# A minibinder on the helical face of a Holliday junction resolvase

The surface covered on this Holliday junction resolvase from Acetobacteraceae is mostly one face of a helix, where an isoleucine, an alanine, a tryptophan and a histidine lie among lysines and other polar residues. Nearby strands and loops extend the site. A 63-residue minibinder meets it with two helices and a loop.

Target sequence: MVIPGPAKGKGRPRFGGGRVFTDKSTQIAEAWIKHCAINQVGHLNLDGPVSVEMIIDIMPAPSWSKKKREAALAGGLHATGKPDVDNVSKTVLDALNGILWRDDAQVCDLHVRRRYAPVSQTLMVVTPL

Starting binder sequence: DEIEEVVELLKERYDYSKRNGIEKDPIKLFKKFMKFLEKEVPGLFKNKDKEILEKFLEYVKKQ

This is the structural model for those sequences.
Amino acid sequence: MVIPGPAKGKGRPRFGGGRVFTDKSTQIAEAWIKHCAINQVGHLNLDGPVSVEMIIDIMPAPSWSKKKREAALAGGLHATGKPDVDNVSKTVLDALNGILWRDDAQVCDLHVRRRYAPVSQTLMVVTPL
Amino acid sequence: DEIEEVVELLKERYDYSKRNGIEKDPIKLFKKFMKFLEKEVPGLFKNKDKEILEKFLEYVKKQ
């Protein structure tokens, strides 16, 4: 299945000023992930162990030179930086509780990678074991 | 802000649908997601649907 758009991690301000707004942004992101899953694969409600493969596609920044964009898309640059791979994967798995599975503790194999790609999206394959 | 976040998600869904030859009716895309959002986060977008739709349709018109 595909979750269109830039990957998002759960944000928490280190300063006290934006706590409520951070919670709302997280709720919207989780609703988006759930919406994509339900529309593409439905409420699978898998009962047993599952394996998850996840690819986080990062679109190169618009400010990059043409040469840098082309090198990134050809695999010559590794996609490092924010949002962190582990934070994104946690956000996606948590959002899918009650949709694909009851609890993401059922996920016993998790393979996640980031790459540059023409569009920002998150690709997932869920395999019951 | 929440309105802009939802508008950006609707844009992403519309663009995804167009490049994959799937659902292309922007009104249907809007209604489906906003109905889902109301279920998930009751009241968060109360009285904001019109503003979200207008901003989303403005993007669609320029495509």
């Amino acid at each position: 299945m595909v979750i269109p758009g830039p990957a998002k991690g759960k944000g928490r301000p280190r300063f006290g000023g934006g706590r409520v707004f951070t919670d709302k942004s997280t709720q919207i992101a989780e609703a988006w992930i759930k919406h994509c899953a339900i529309n593409q694969v439905g409420h699978l409600n898998l009962d047993g162990p599952v394996s998850v493969e996840m690819i986080i596609d990062i679109m190169p920044a618009p400010s990059w030179s043409k040469k840098k964009r082309e090198a990134a898309l050809a695999g010559g640059l590794h996609a490092t930086g924010k949002p962190d791979v582990d934070n994104v994967s946690k956000t996606v798995l948590d959002a899918l509780n009650g949709i694909l599975w009851r609890d993401d503790a059922q996920v016993c194999d998790l393979h996640v990678r980031r790459r540059y790609a023409p569009v920002s999206q998150t690709l997932m394959v869920v395999t019951p074991l | 802000d929440e309105i802009e976040e939802v508008v950006e998600l609707l844009k992403e869904r519309y663009d995804y649908s167009k490049r994959n030859g799937i659902e292309k009716d922007p009104i249907k895309l809007f209604k489906k997601f906003m109905k889902f959002l109301e279920k998930e986060v009751p009241g968060l977008f109360k009285n904001k649907d019109k503003e979200i739709l207008e901003k989303f349709l403005e993007y669609v018109k320029k495509q």

All structures and outcomes here are computed predictions, plausible but untested by experiment. Each variant is built on the running best, initially the starting binder, and its edits are carried forward only if it improves on that design.

## E2W, E5Q and L9S

In the binder's first helix, Glu2 touches target Ile28 and forms a salt bridge with Lys24, Glu5 hydrogen-bonds to target Ser25, and Leu9 rests on target Trp32. Together, E2W, E5Q and L9S are expected to lower affinity sharply. All three positions keep their partners, and Gln5 adds contacts with the target's Ser25 backbone and Ile28, but the salt bridge is gone. Lost charge pairing or reduced cover over the target tryptophan may contribute.

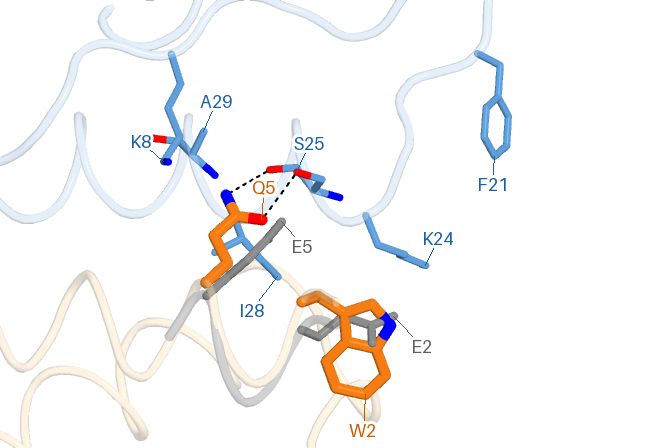
E5Q and E2W, with old side chains in gray, new ones in orange, and target residues including Lys24, Ser25 and Ile28 in blue. Only one of the repeated predictions is pictured each time, with dashes for its possible hydrogen bonds; only those that persist from model to model count as bonds in the text.

## L9N

Binder Leu9, which lies against target Trp32, becomes asparagine. The predicted outcome, relative to the running best, is a large loss. No reliable bound arrangement emerges, suggesting that with these neighbors a polar amide cannot stand in for leucine.

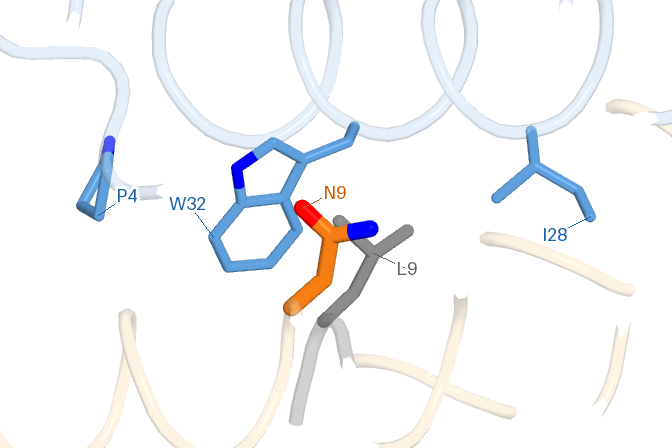
L9N beside target Pro4, Ile28 and Trp32.

## F33Y

Phe33, in the binder's second helix, contacts target Trp32 and His35, and F33Y adds a hydroxyl to its ring. This variant should bind less tightly than the running best. Tyr33 keeps both partners, so the contacts leave the decline unexplained.

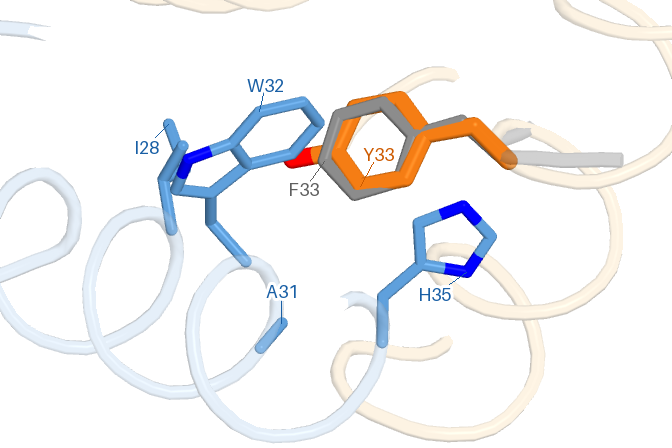
F33Y beside target Trp32 and His35.

## L9F, E12R and F33R

These edits replace binder Leu9, on target Trp32; Glu12, on target Pro4 and Gly5; and Phe33, on target Trp32 and His35. The variant is predicted to underperform the running best badly and cannot be placed with confidence. Exchanging an aromatic ring for a charge may disturb the central packing, though no edit is isolated.

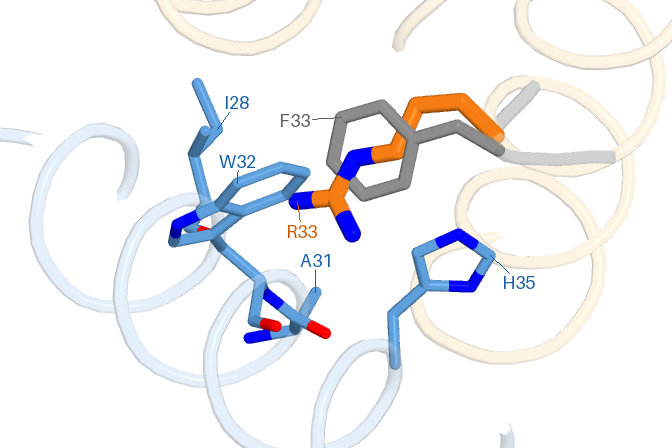
F33R overlaid on the earlier design's pose, near target Trp32 and His35.

## V41I

Val41, in the binder's loop, touches target Gln27. V41I is expected to raise affinity for the target. Ile41 keeps that contact and also reaches target Ile28, so its extra carbon probably extends the nonpolar packing while preserving valine's branched shape. This variant becomes the running best.

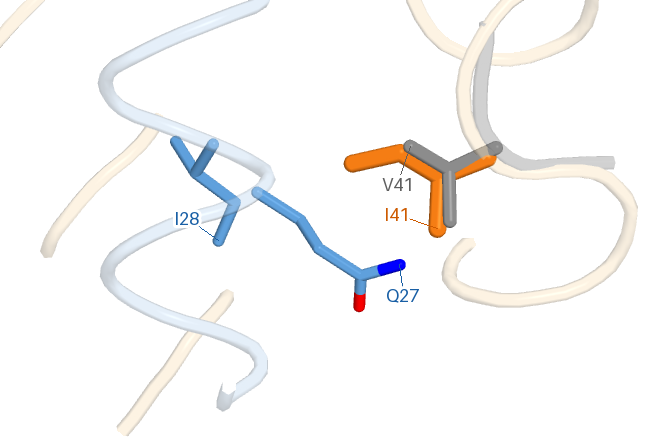
V41I beside target Gln27 and Ile28.

## L9M, E12I and F33H

The edits alter binder Leu9 and Phe33, which share target Trp32, and binder Glu12, beside target Pro4 and Gly5. The computed binding outcome is a large loss. Without a dependable pose the cause is uncertain, although changing two partners of the tryptophan at once may loosen the fit.

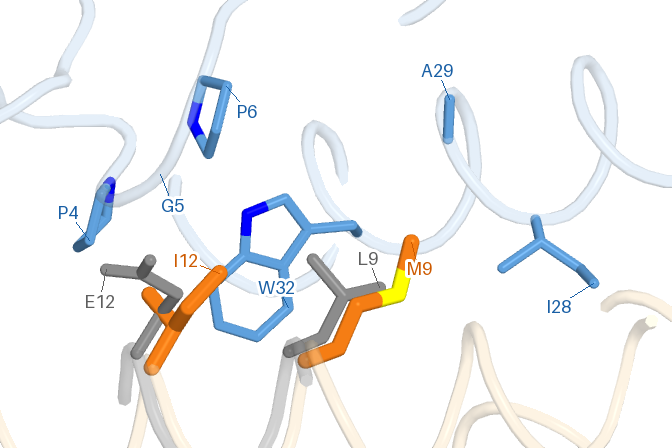
E12I and L9M near target Pro4, Gly5 and Trp32.

## E12R, K32R and E40L

Binder Glu12 lies against target Pro4 and Gly5, binder Lys32 hydrogen-bonds to target Asn39, and binder Glu40 touches target Ala31 while pairing with Lys34. With E12R, K32R and E40L, the variant should bind far less tightly than the running best. Arg12 gains a hydrogen bond to the target's Pro4 backbone and reaches Trp32, but the Asn39 bond and Lys34 salt bridge disappear. These losses may outweigh the contacts gained here and elsewhere.

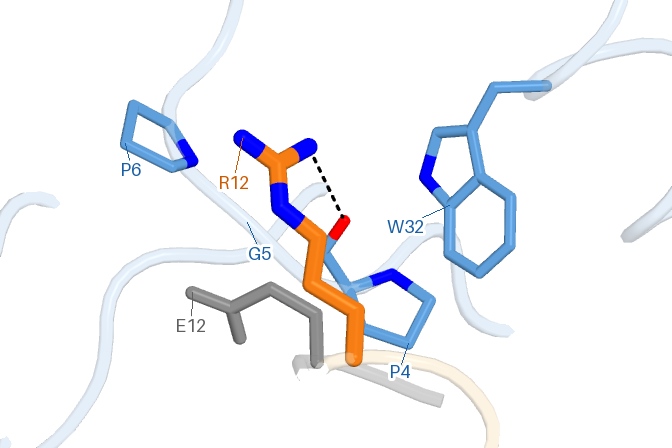
E12R near target Pro4, Gly5 and Trp32.

## E5D

E5D shortens binder Glu5, the hydrogen-bond partner of target Ser25. The variant is predicted to perform like the running best and is not carried forward. Asp5 gives up the bond and touches target Ile28 instead, suggesting that the bond is dispensable or the new contact compensates.

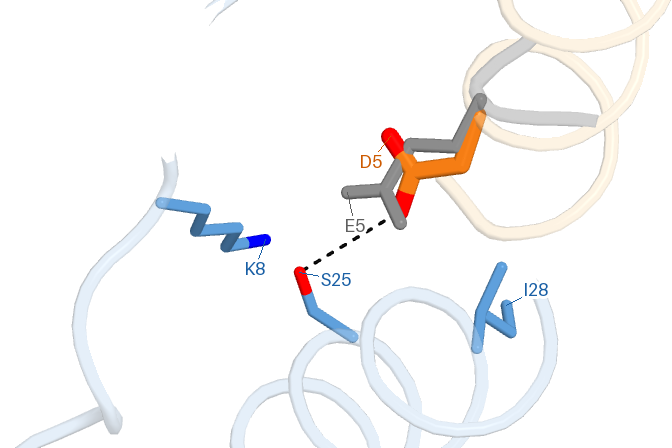
E5D near target Lys8, Ser25 and Ile28.

## L9M, F36E and I41L

Binder Phe36 spans target Ala31, Lys34, His35 and Ile38, while Leu9 meets target Trp32 and Ile41 meets target Gln27 and Ile28. L9M, F36E and I41L are expected to lower affinity greatly. No convincing complex results. Placing a carboxylate where a broad nonpolar ring sat is a plausible cause, but the other edits may share the blame.

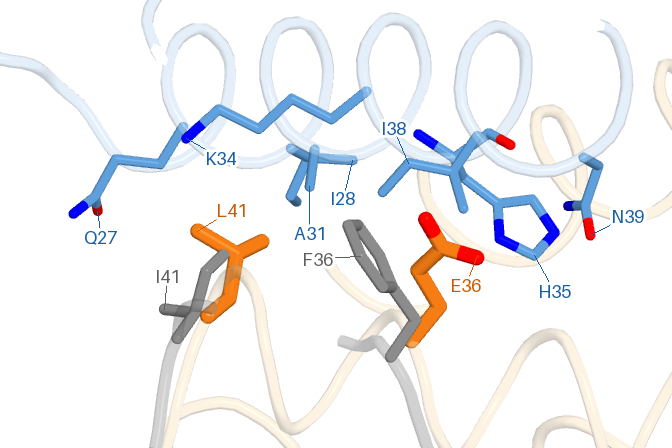
F36E and I41L overlaid on the earlier design's pose, near target Gln27, Ile28, Lys34 and His35.

## F33N

Asparagine replaces binder Phe33 against target Trp32 and His35. The modelled outcome for binding is a large loss. Asn33 still touches the tryptophan and hydrogen-bonds to the histidine, but that bond apparently cannot repay the loss of an aromatic surface.

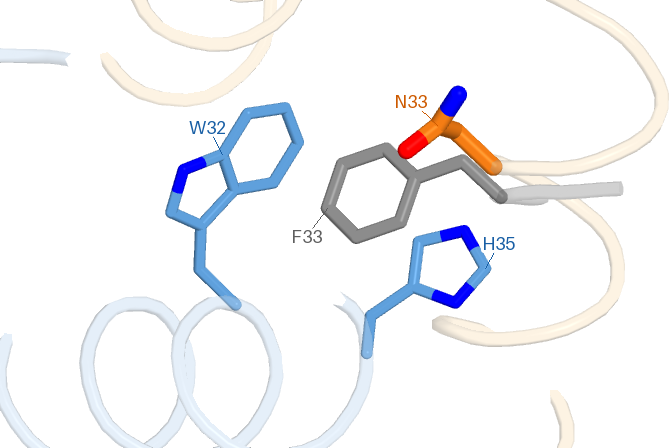
F33N beside target Trp32 and His35.

## E5W, E12Y and E40Y

Aromatic residues replace three binder glutamates: Glu5 at target Ser25, Glu12 at target Pro4 and Gly5, and Glu40 at target Ala31 and Lys34. The variant should bind much less tightly than the running best. Its placement is uncertain. Added bulk and lost negative charge near the target's lysines are both possible causes.

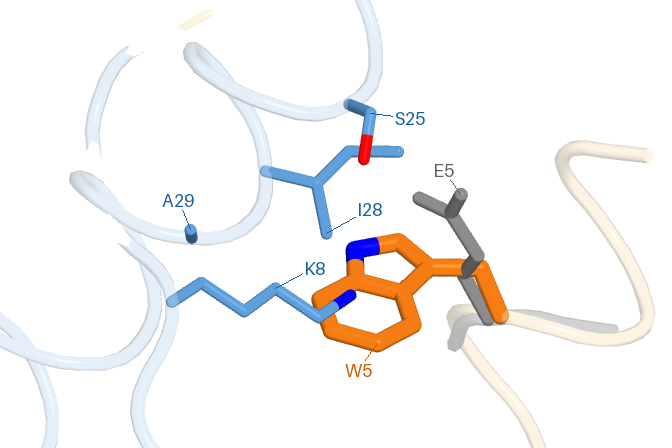
E5W overlaid on the earlier design's pose, near target Lys8, Ser25 and Ile28.

## I27L

Binder Ile27, in the second helix, has no lasting target contact and is changed to its isomer leucine. The variant is predicted to fall far short of the running best. Leu27 also stays off the target, while binder Leu44 loses target Ile28 and binder Glu2 gains a salt bridge to target Lys24. Altered packing within the binder may be responsible, since direct contacts offer little explanation.

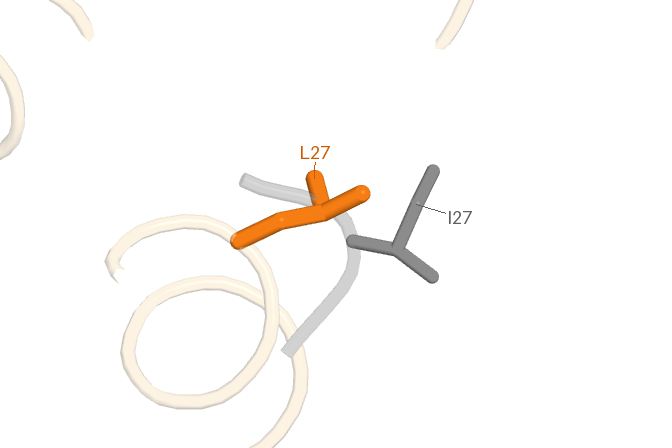
I27L with the old binder overlaid on the new pose and no target residue close enough to draw.

## E2D

In the running best, binder Glu2 lies against target Lys24 and Ile28. E2D is expected to lower affinity. Asp2 retains the charge and both partners, so the reason is unclear, though shorter reach may worsen the fit.

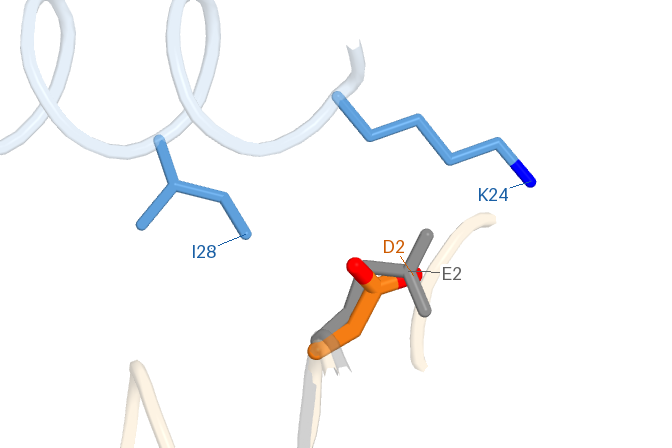
E2D beside target Lys24 and Ile28.

## I41N

I41N puts an amide where binder Ile41 touches target Gln27 and Ile28. The predicted binding outcome is a large loss. Asn41 keeps only Gln27, binder Leu44 also leaves Ile28, and binder Glu40 loses target Ala31. A nonpolar residue here probably helps seat the surrounding loop.

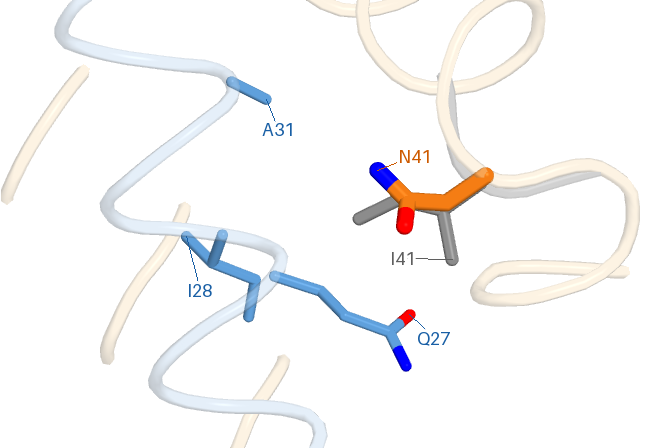
I41N near target Gln27, Ile28 and Ala31.

## E5L, L37F and E40A

Binder Glu5 bonds to target Ser25, Leu37 grazes target Ala31, and Glu40 pairs with target Lys34. With E5L, L37F and E40A, the variant should bind less tightly than the running best. Phe37 settles against target Ala31, Trp32 and His35, but the salt bridge and the hydrogen bonds to target Ser25 and Asn39 vanish amid other rearrangements. The added packing seems insufficient to offset what is lost.

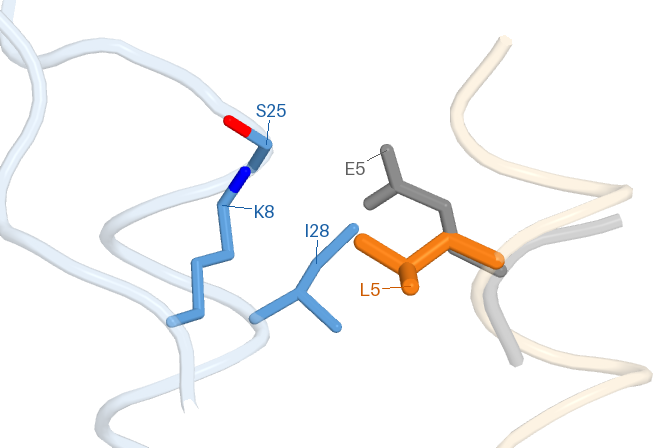
E5L near target Lys8, Ser25 and Ile28.

## L9N, R13Q and F33Y

These edits change binder Leu9, Arg13 and Phe33, which all contact target Trp32, with Phe33 also touching target His35. The variant is predicted to outperform the running best by a wide margin and takes its place, carrying all three edits forward alongside V41I.

Asn9, Gln13 and Tyr33 keep the same target partners, so the contacts do not explain the gain. L9N and F33Y were each unfavorable alone in the starting binder. The three polar groups may suit one another around the tryptophan, but R13Q is never tested alone and Ile41 is now present too, so no single edit earns the credit.

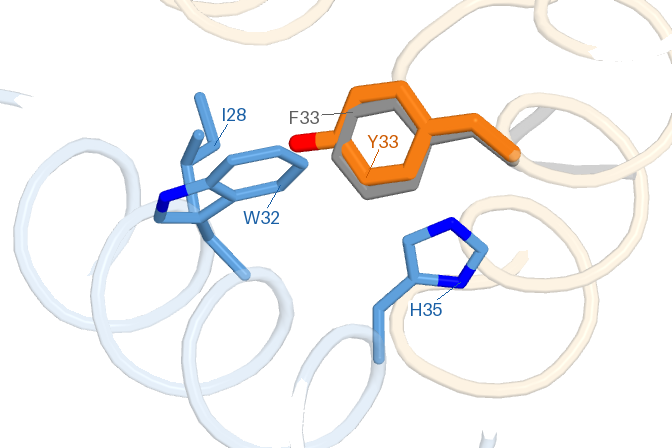
F33Y near target Ile28, Trp32 and His35.

## E38D

Glu38, in the binder's second helix, makes no persistent contact with the target. E38D is expected to leave affinity essentially intact. Asp38 likewise stays clear and preserves the charge, which probably explains the tolerance. The edit is not retained.

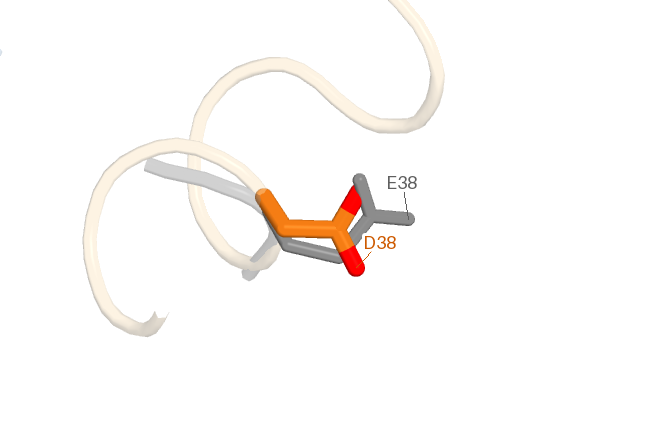
E38D, with no target residue close enough to draw.

## N9F

Phenylalanine replaces binder Asn9 against target Trp32. The computed binding outcome is a large loss. Phe9 touches target Ile28 as well as Trp32, but the binder shifts: its Glu12 leaves target Pro4 and Gly5 for Pro6 and Lys8, and its Glu2 loses target Ile28. The ring may be too bulky to fit without displacing the first helix.

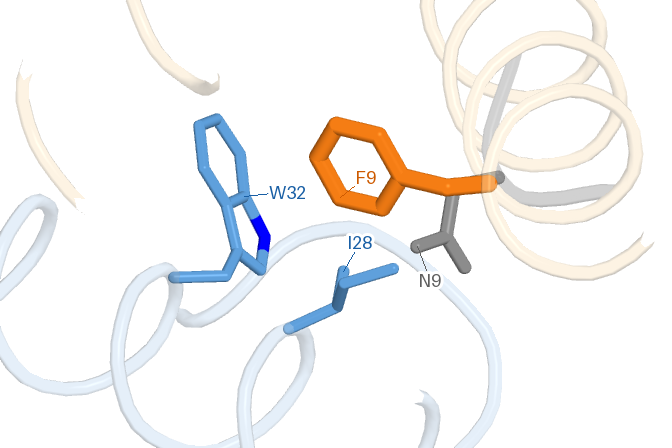
N9F with the old binder overlaid on the new pose, near target Ile28 and Trp32.

## N9I, Y33P and L44Q

Binder Asn9 and Tyr33 share target Trp32, and binder Leu44 covers target Lys24 and Ile28. With N9I, Y33P and L44Q, the variant should bind far less tightly than the running best. Ile9 keeps the tryptophan contact, but Pro33 touches only target His35 and Gln44 only target Lys24. Lost packing and proline's tendency to disrupt helices may both contribute.

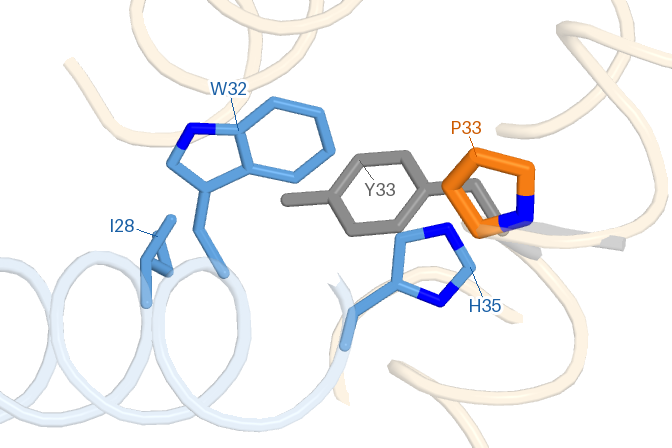
Y33P near target Ile28, Trp32 and His35.

## The design bearing L9N, R13Q, F33Y and V41I

The overall best carries these four edits. It is predicted to bind far better than the starting binder, and its interface is modelled with confidence.

Final binder sequence: DEIEEVVENLKEQYDYSKRNGIEKDPIKLFKKYMKFLEKEIPGLFKNKDKEILEKFLEYVKKQ

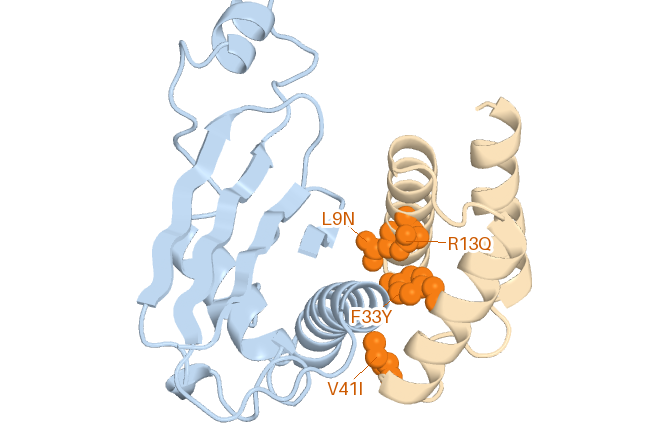
The final complex, with the target in pale blue, the binder in pale orange, and side chains that differ from the start as orange spheres.

The predictions favor a binder that fits closely around target Trp32 and His35. Binder position 33 does best with a six-membered aromatic ring: phenylalanine beside Leu9 and Arg13 or, better still, tyrosine beside Asn9 and Gln13. These positions are best chosen as a group. Binder Phe36 and Glu40 supply broad packing and a salt bridge to target Lys34, and both appear worth keeping, though neither is edited alone.

Around target Ile28, the predictions favor isoleucine at binder position 41, accompanied by the nonpolar Leu44 and Phe45, and glutamate over aspartate at position 2. Binder positions 5 and 38 accept either acid. The changes predicted to be worth avoiding are a bulky ring at position 9, a small polar side chain at 33 or 41, and even the conservative move to leucine at 27, away from the contact surface.